Student: The target is a GNAT-family acetyltransferase from the Telluria group.

Its sequence: MKYVLRTPLPHHHAELGGWISDAEQCLRWAGPALAFPFDSQMLPALLETEVCDSYALVDEDDRLAGFGQIFRREPETGHLGRIIIDPQRRKQGVGQILCKELIDAGAHRHGFRSMTLWVFTDNSAAVRLYSALGFLPEAREGMAGCQFMRLSFAVPDGAD

The starting minibinder, 87 residues long: GEMEELVKAYKEAPPELQAEIKAAKGGTPVDQVYALYNLVQKQGDKFKSIAKLLKALGNAIMIGAGKSEIERLQRRVQEILDRLPLN

Predicted complex (target, then binder):
């Protein structure tokens, strides 16, 4: 299966809304400023902030396989948030593909020098994934039950 | 304005949501955003300024903003909670 990363369309948001089944899942995925239940038609507006871009990982039929956001927290640092995979495609390497594409977008589309994220420490699969991608733990006071992590990019010689 | 409409929305809210908002007054920034956002999210543009503040605090939490920024935003949210008829 070949996947591509793109800007979400309305039908991608409709699919995404169908992946969220309860308030606890929603809180862990989206944070506290998105209340469950929500109207899936309102999801684009509910997810929108002035400082983030949304990305859809889609298959060859333009079906949503994964979703994530890149937040611009500092001029040279992006933050990965609201990462989620189609429940029917979990444990098939889709999470790794999504995160590699988001890291690439951060480095090459946005020009970030590093990217950060929070991961719930009880989510062993996600912790292993981010560690394998090169994210390293960084101490930061913040969300309960979460570990802050950073991936730093190499800067090409001669870049000004 | 918006605060007067929020008091009305609070009084009309289900008892379980009222209880969550009461508990959030002494709670964490996460608790405060969650409880108040549950009250305002489905009201359309009625609570534009309050919703923007709650999103700003929720976003700051989610991206790991500095302690002073979170505290500054939380103080504004705390002012809203202090004006609700929670007793």
């Amino acid at each position: 299966m070949k996947y591509v990363l793109r800007t979400p369309l309305p039908h991608h948001h409709a699919e995404l809304g169908g992946w969220i089944s309860d308030a606890e899942q929603c809180l862990r995925w989206a944070g506290p400023a998105l209340a469950f239940p929500f109207d899936s038609q309102m999801l684009p507006a509910l997810l929108e902030t002035e400082v983030c871009d949304s990305y859809a990982l889609v298959d060859e039929d333009d079906r949503l396989a994964g979703f994530g956001q890149i937040f611009r927290r500092e001029p040279e640092t992006g933050h990965l948030g609201r990462i989620i995979i189609d429940p029917q495609r979990r444990k098939q390497g889709v999470g790794q593909i999504l995160c590699k594409e988001l890291i690439d977008a951060g480095a090459h589309r946005h020009g970030f020098r590093s990217m950060t994220l929070w991961v719930f420490t009880d989510n062993s699969a996600a912790v292993r994934l981010y560690s394998a991608l090169g994210f390293l733990p960084e101490a930061r006071e913040g969300m309960a039950g979460c570990q802050f992590m950073r991936l730093s990019f190499a800067v090409p010689d001669g870049a000004d | 304005g918006e605060m007067e409409e929020l008091v009305k929305a609070y009084k009309e809210a289900p008892p379980e949501l009222q209880a969550e908002i009461k508990a959030a007054k002494g709670g964490t920034p996460v608790d405060q955003v969650y409880a108040l956002y549950n009250l305002v999210q489905k009201q359309g543009d009625k609570f534009k300024s309050i919703a923007k503040l709650l999103k700003a605090l929720g976003n700051a939490i989610m991206i790991g903003a500095g302690k002073s920024e979170i505290e500054r935003l939380q103080r504004r949210v705390q002012e809203i909670l202090d004006r609700l008829p929670l007793n």

What is the site like?

Tutor: Much of it is loop, including target G31 to F38 and E48 to E50, with strands contributing F71, R73, H79 and W118. The binder meets it mainly through helices 3 and 4 and the following loop. Every structure and binding effect we discuss is computed, not measured.

Student: Binder G66 sits in a loop, with no lasting target contact. What does G66E do?

Tutor: It scores above the start and becomes the current lead. The contacts don't explain why: the glutamate lies near target E74, a like charge.

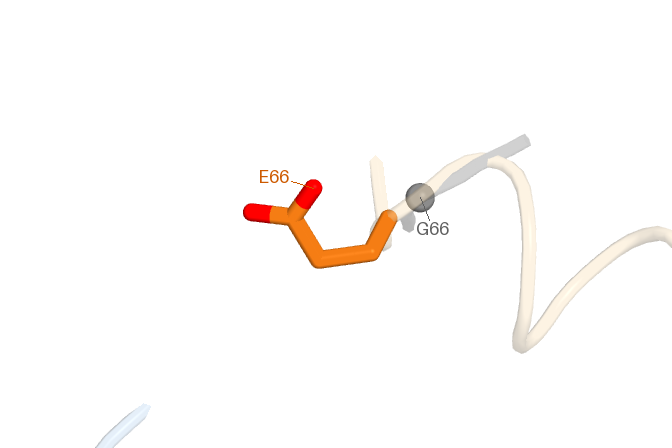
G66E, with the old residue gray and the new one orange; target residues, blue in close-ups, are too distant to appear here. Here and below, any dashes link polar atoms that lie close in one sampled model; the text goes by what most predictions agree on, which may be fewer bonds.

Student: In helix 3, binder Y34 rests against target L27 and P32. How does Y34M fare?

Tutor: It scores below the current lead. Methionine keeps both partners, and contacts appear elsewhere, including a salt bridge from binder E66 to target R140. However, binder Y37 loses target L34, and binder Q41 loses its hydrogen bond to target A35. The ring may help position helix 3.

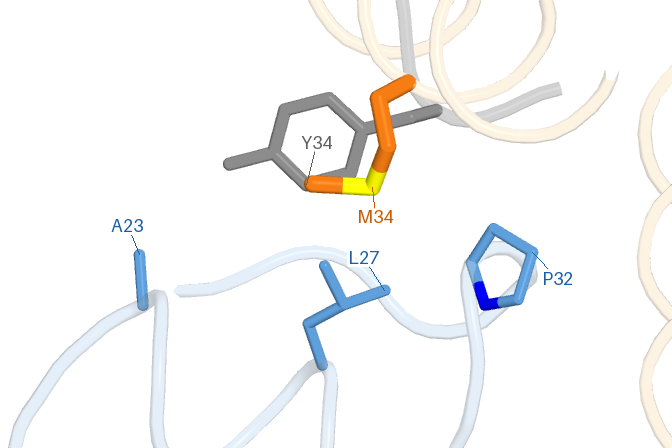
Y34M beside target A23, L27 and P32.

Student: Binder K52, in helix 4, has no steady partner on the target. What about K52R?

Tutor: The variant comes out about level and isn't kept. Arginine finds no partner either, and the charge is unchanged.

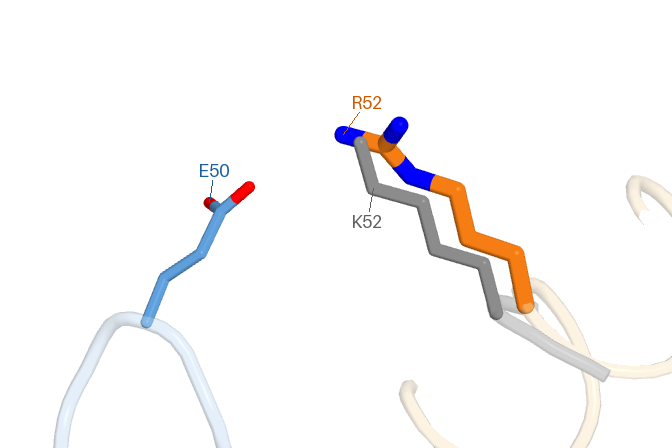
K52R with target E50.

Student: Binder V33, in helix 3, lies against target P32 and A33. And V33W?

Tutor: The calculation strongly disfavors it and cannot place the binder reliably. Tryptophan is probably too large for the space valine fills against this loop.

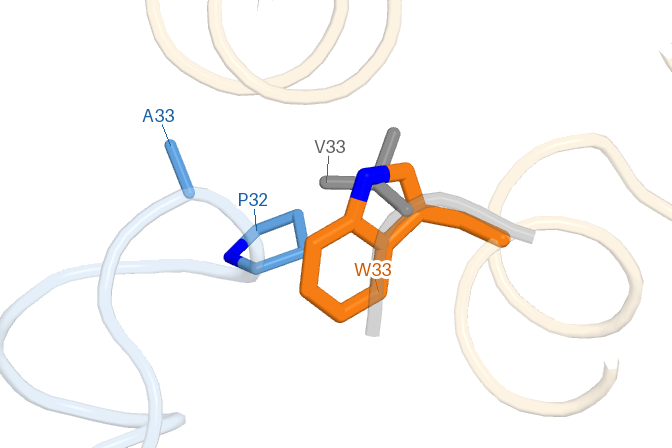
V33W with target P32 and A33.

Student: Binder N59, in helix 4, only grazes target T49, F71 and R82. What happens with N59Y?

Tutor: It roughly ties with the current lead, so asparagine stays. Tyrosine packs against target F71, and binder K42 gains a hydrogen bond to the backbone of target P37, while binder K55 loses its bond to target L46. These changes may cancel.

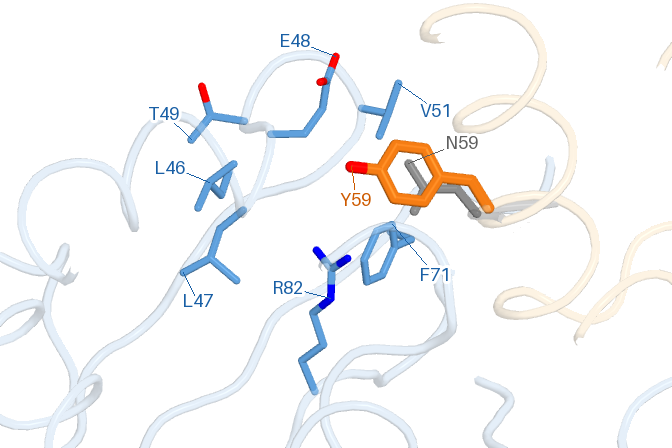
N59Y among target residues including T49, F71 and R82.

Student: Binder K55, also in helix 4, hydrogen-bonds to the backbone of target A45, L46 and E48. How does K55A compare?

Tutor: It scores far below the current lead, with no dependable bound arrangement. Alanine can neither reach that backbone nor donate side-chain hydrogen bonds.

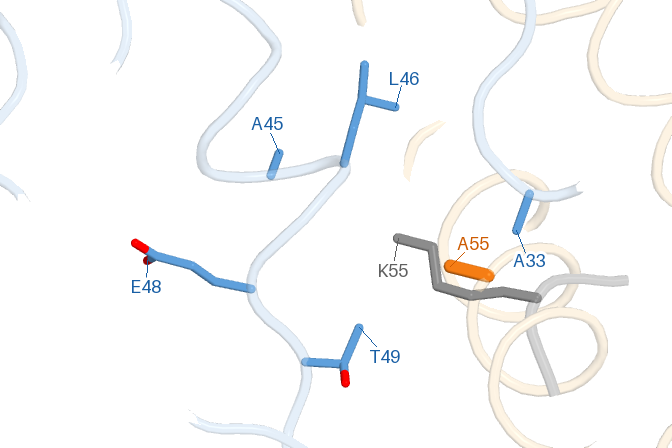
K55A facing target A45, L46 and E48.

Student: And K55I, replacing that same lysine?

Tutor: It is also heavily disfavored, and its placement is uncertain. Nonpolar bulk doesn't substitute, which suggests that the carbonyls at the end of this target helix need lysine's charged amino group.

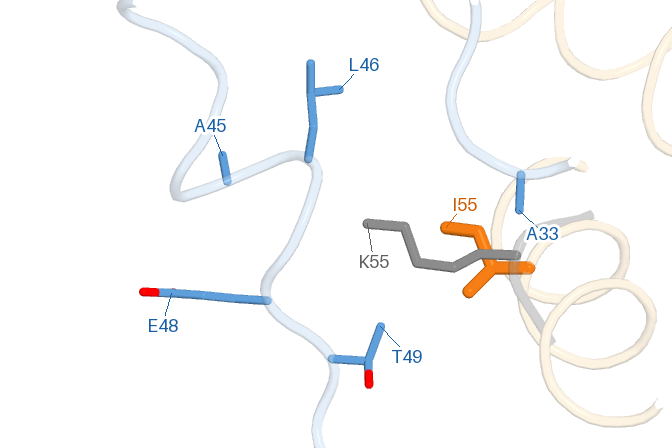
K55I facing target A45, L46 and E48.

Student: Binder I63 ends helix 4, touching target F71, R73 and H79, with a backbone hydrogen bond to R73. What does I63M give?

Tutor: A variant that scores below the current lead. Methionine keeps the hydrogen bond, still touches target F71 and H79, and reaches V51, but stops packing against R73. Branched isoleucine seems to fit better.

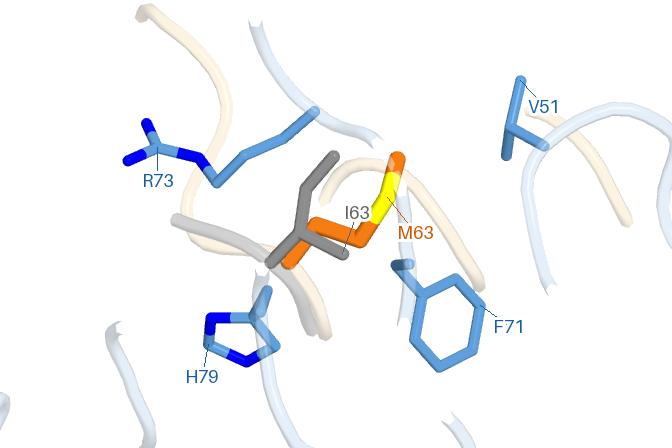
I63M amid target V51, F71, R73 and H79.

Student: Binder Y37, in helix 3, leans on target A33 and L34. What about Y37W?

Tutor: The calculation disfavors it. Tryptophan keeps those contacts, reaches target A35 and hydrogen-bonds to the backbone of target A33, but binder K55 loses its bond to target L46. The larger ring may nudge the neighboring interface out of place.

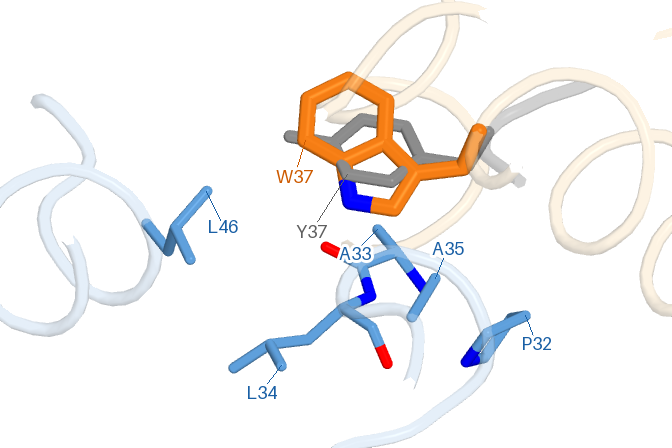
Y37W along target P32 to A35, with L46.

Student: Binder G64, in the loop after helix 4, hydrogen-bonds through its backbone to target R73 and R140. How does G64F do?

Tutor: It falls far below the current lead, and no trustworthy pose emerges. This turn may depend on glycine's small size or its unusual backbone angles.

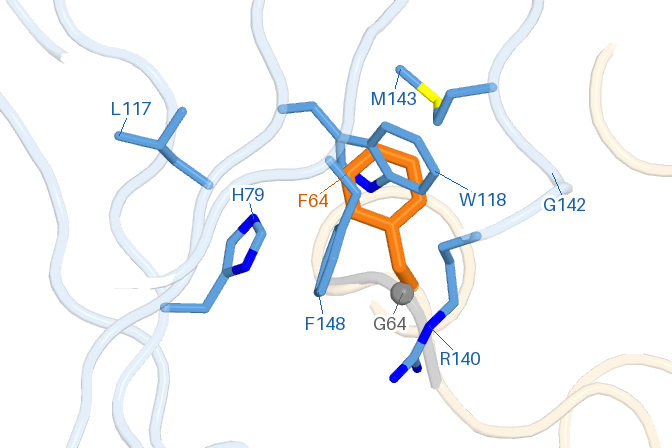
G64F laid onto the earlier design's pose, near target H79, W118, R140 and M143.

Student: Back to binder I63, against target F71, R73 and H79. What does I63Y do?

Tutor: It is strongly disfavored. Tyrosine touches target V51, F71 and R73 and retains the backbone hydrogen bond, but loses H79. Its long, rigid ring probably suits this pocket poorly.

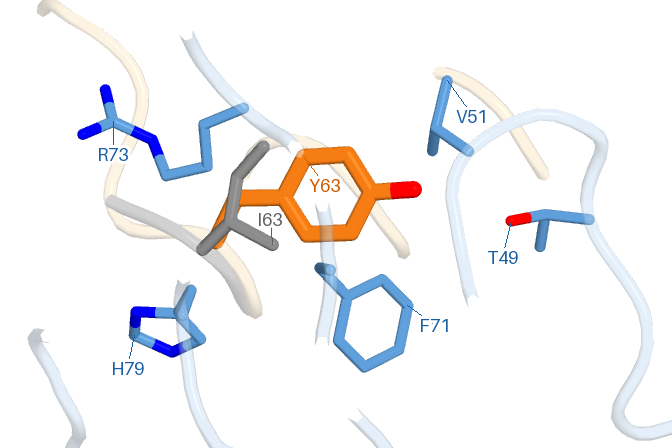
I63Y with target T49, V51, F71, R73 and H79.

Student: And I63E, in the same pocket?

Tutor: That scores far below the current lead too, without a reliable pose. Although target R73 is nearby, burying a carboxylate against target F71 is likely costly.

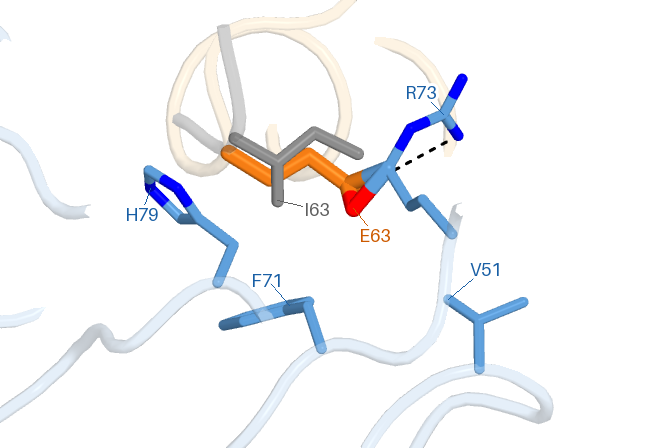
I63E with target V51, F71, R73 and H79.

Student: Binder loop residue A65 just brushes target R140. What comes of A65L?

Tutor: The calculation disfavors it by a wide margin. Leucine makes only glancing contact, now with target R73. Such faint contacts don't explain the drop, though the loop may tolerate bulk poorly.

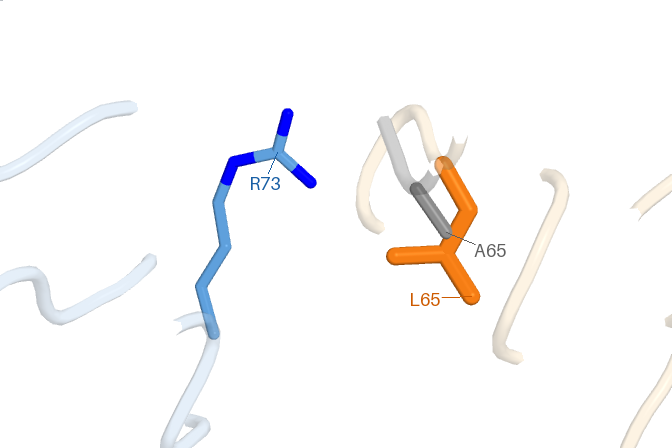
A65L near target R73.

Student: Binder V30, in helix 3, touches target P32. How about V30F?

Tutor: It scores above the current lead and is carried forward with G66E. Phenylalanine keeps target P32 and also reaches L27 and M143. The ring plausibly fills a nonpolar gap that valine cannot span.

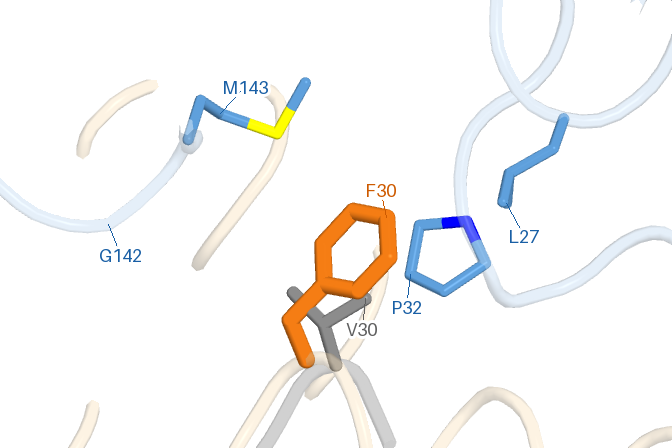
V30F with target L27, P32, G142 and M143.

Student: Returning to binder Y37, against target A33 and L34, what does Y37M do?

Tutor: The calculation favors it, making G66E+V30F+Y37M the current lead. Methionine packs only against target A33, so added contact isn't the explanation. A slimmer, flexible side chain may settle against this loop more easily than either ring.

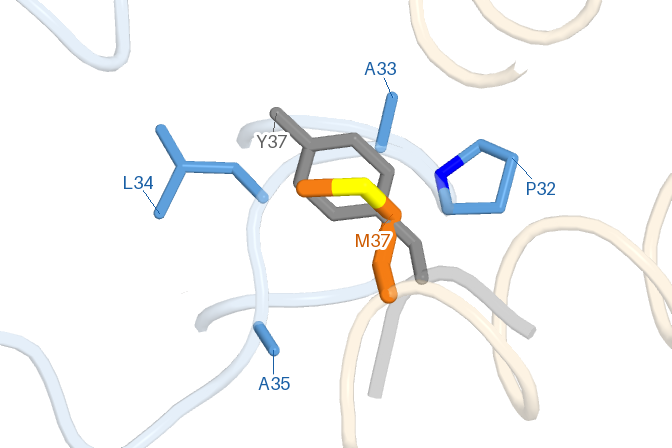
Y37M along target P32, A33, L34 and A35.

Student: Next door, binder N38 lightly touches target A35 and F36. And N38Q?

Tutor: It scores about the same, and the swap isn't retained. Glutamine merely skims target A35, so this position seems peripheral.

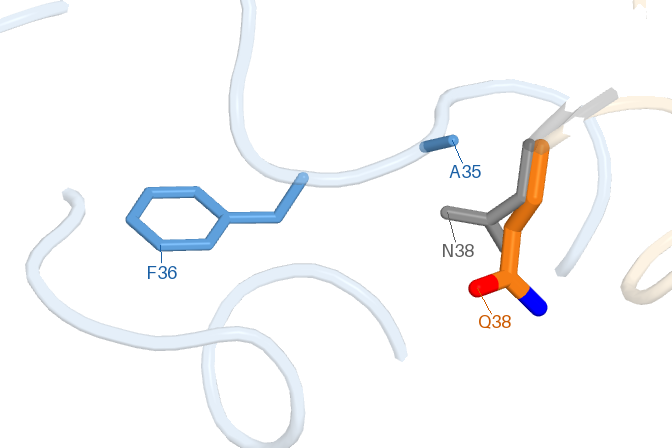
N38Q near target A35 and F36.

Student: Binder M37 now rests on target A33. What happens with M37R?

Tutor: The variant lands far below the current lead. Arginine keeps that contact and hydrogen-bonds to the backbone of target A33, but binder F30 loses target M143. A long, charged side chain may be hard to accommodate without shifting the helix. Tryptophan makes a similar hydrogen bond and is also disfavored, so that bond alone isn't enough.

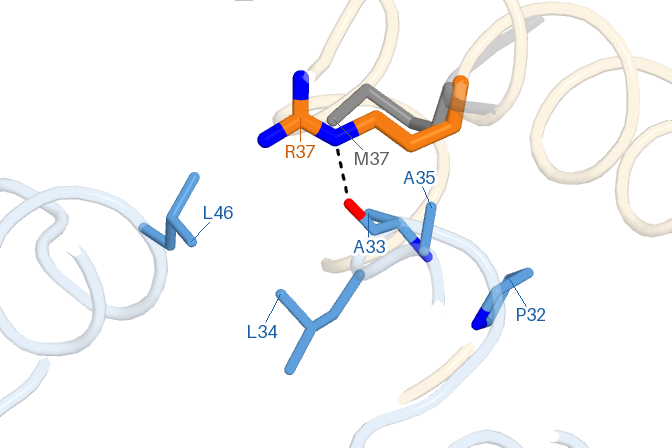
M37R along target P32 to A35, with L46.

Student: Binder G64 still bonds through its backbone to target R73 and R140. How does G64F fare with V30F+Y37M present?

Tutor: It scores below the current lead, by less than before. This time it has a defined pose: phenylalanine touches target W118, G142 and M143, keeping the bond to R73 but not R140. Binder N59 and I63 gain hydrogen bonds, while binder I61 loses target W118 and M143, and binder K55 loses target L46. Making room for the ring apparently disturbs established contacts.

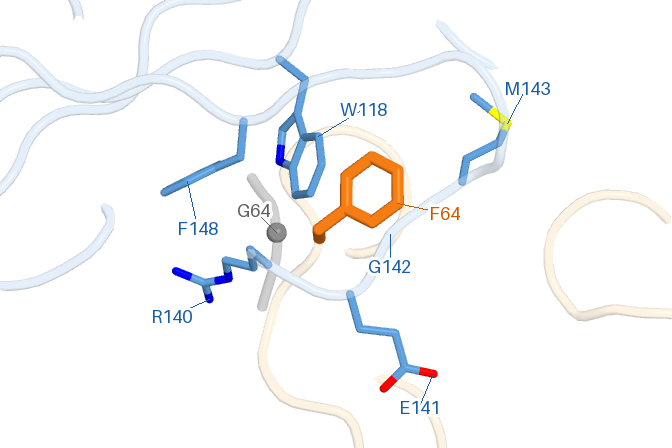
G64F with target W118, R140, G142, M143 and F148.

Student: Which design ranks highest overall?

Tutor: G66E+V30F+Y37M, which scores far above the start and has a confidently predicted interface.

Its sequence: GEMEELVKAYKEAPPELQAEIKAAKGGTPFDQVYALMNLVQKQGDKFKSIAKLLKALGNAIMIGAEKSEIERLQRRVQEILDRLPLN

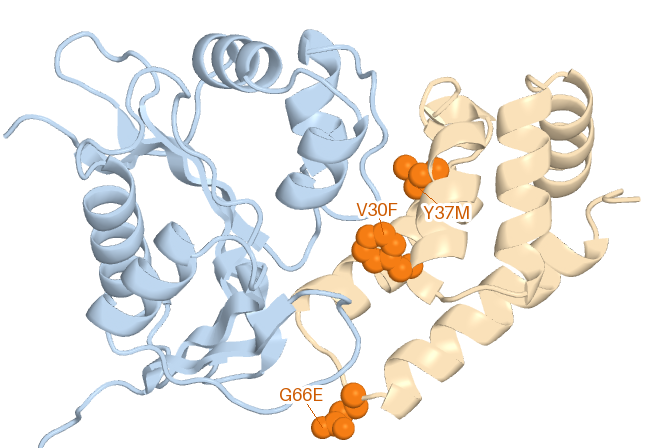
The whole final complex, with the target pale blue, the binder pale orange and side chains that differ from the start as orange spheres.

Student: So what does this target want from a binder?

Tutor: On binder helix 3, the predictions favor carefully sized, largely nonpolar side chains. Aromatic F30 and Y34 cover target L27 and P32, with F30 extending to target M143. Binder position 33 prefers small valine to tryptophan, and position 37 prefers slim, uncharged methionine.

On helix 4, they favor binder K55 for hydrogen bonding to the target backbone, and branched, nonpolar I63 against target F71, R73 and H79. Binder Q41, I61 and M62 also carry modelled contacts, though no variant tests them. In the binder's following loop, small G64 and A65 are preferred, and E66 is favored for unclear reasons.

The predictions argue against bulk at binder positions 33, 64 and 65, tryptophan or arginine at 37, and replacing K55 or I63. Extra contacts are no guarantee: several variants gain some, lose others and score lower.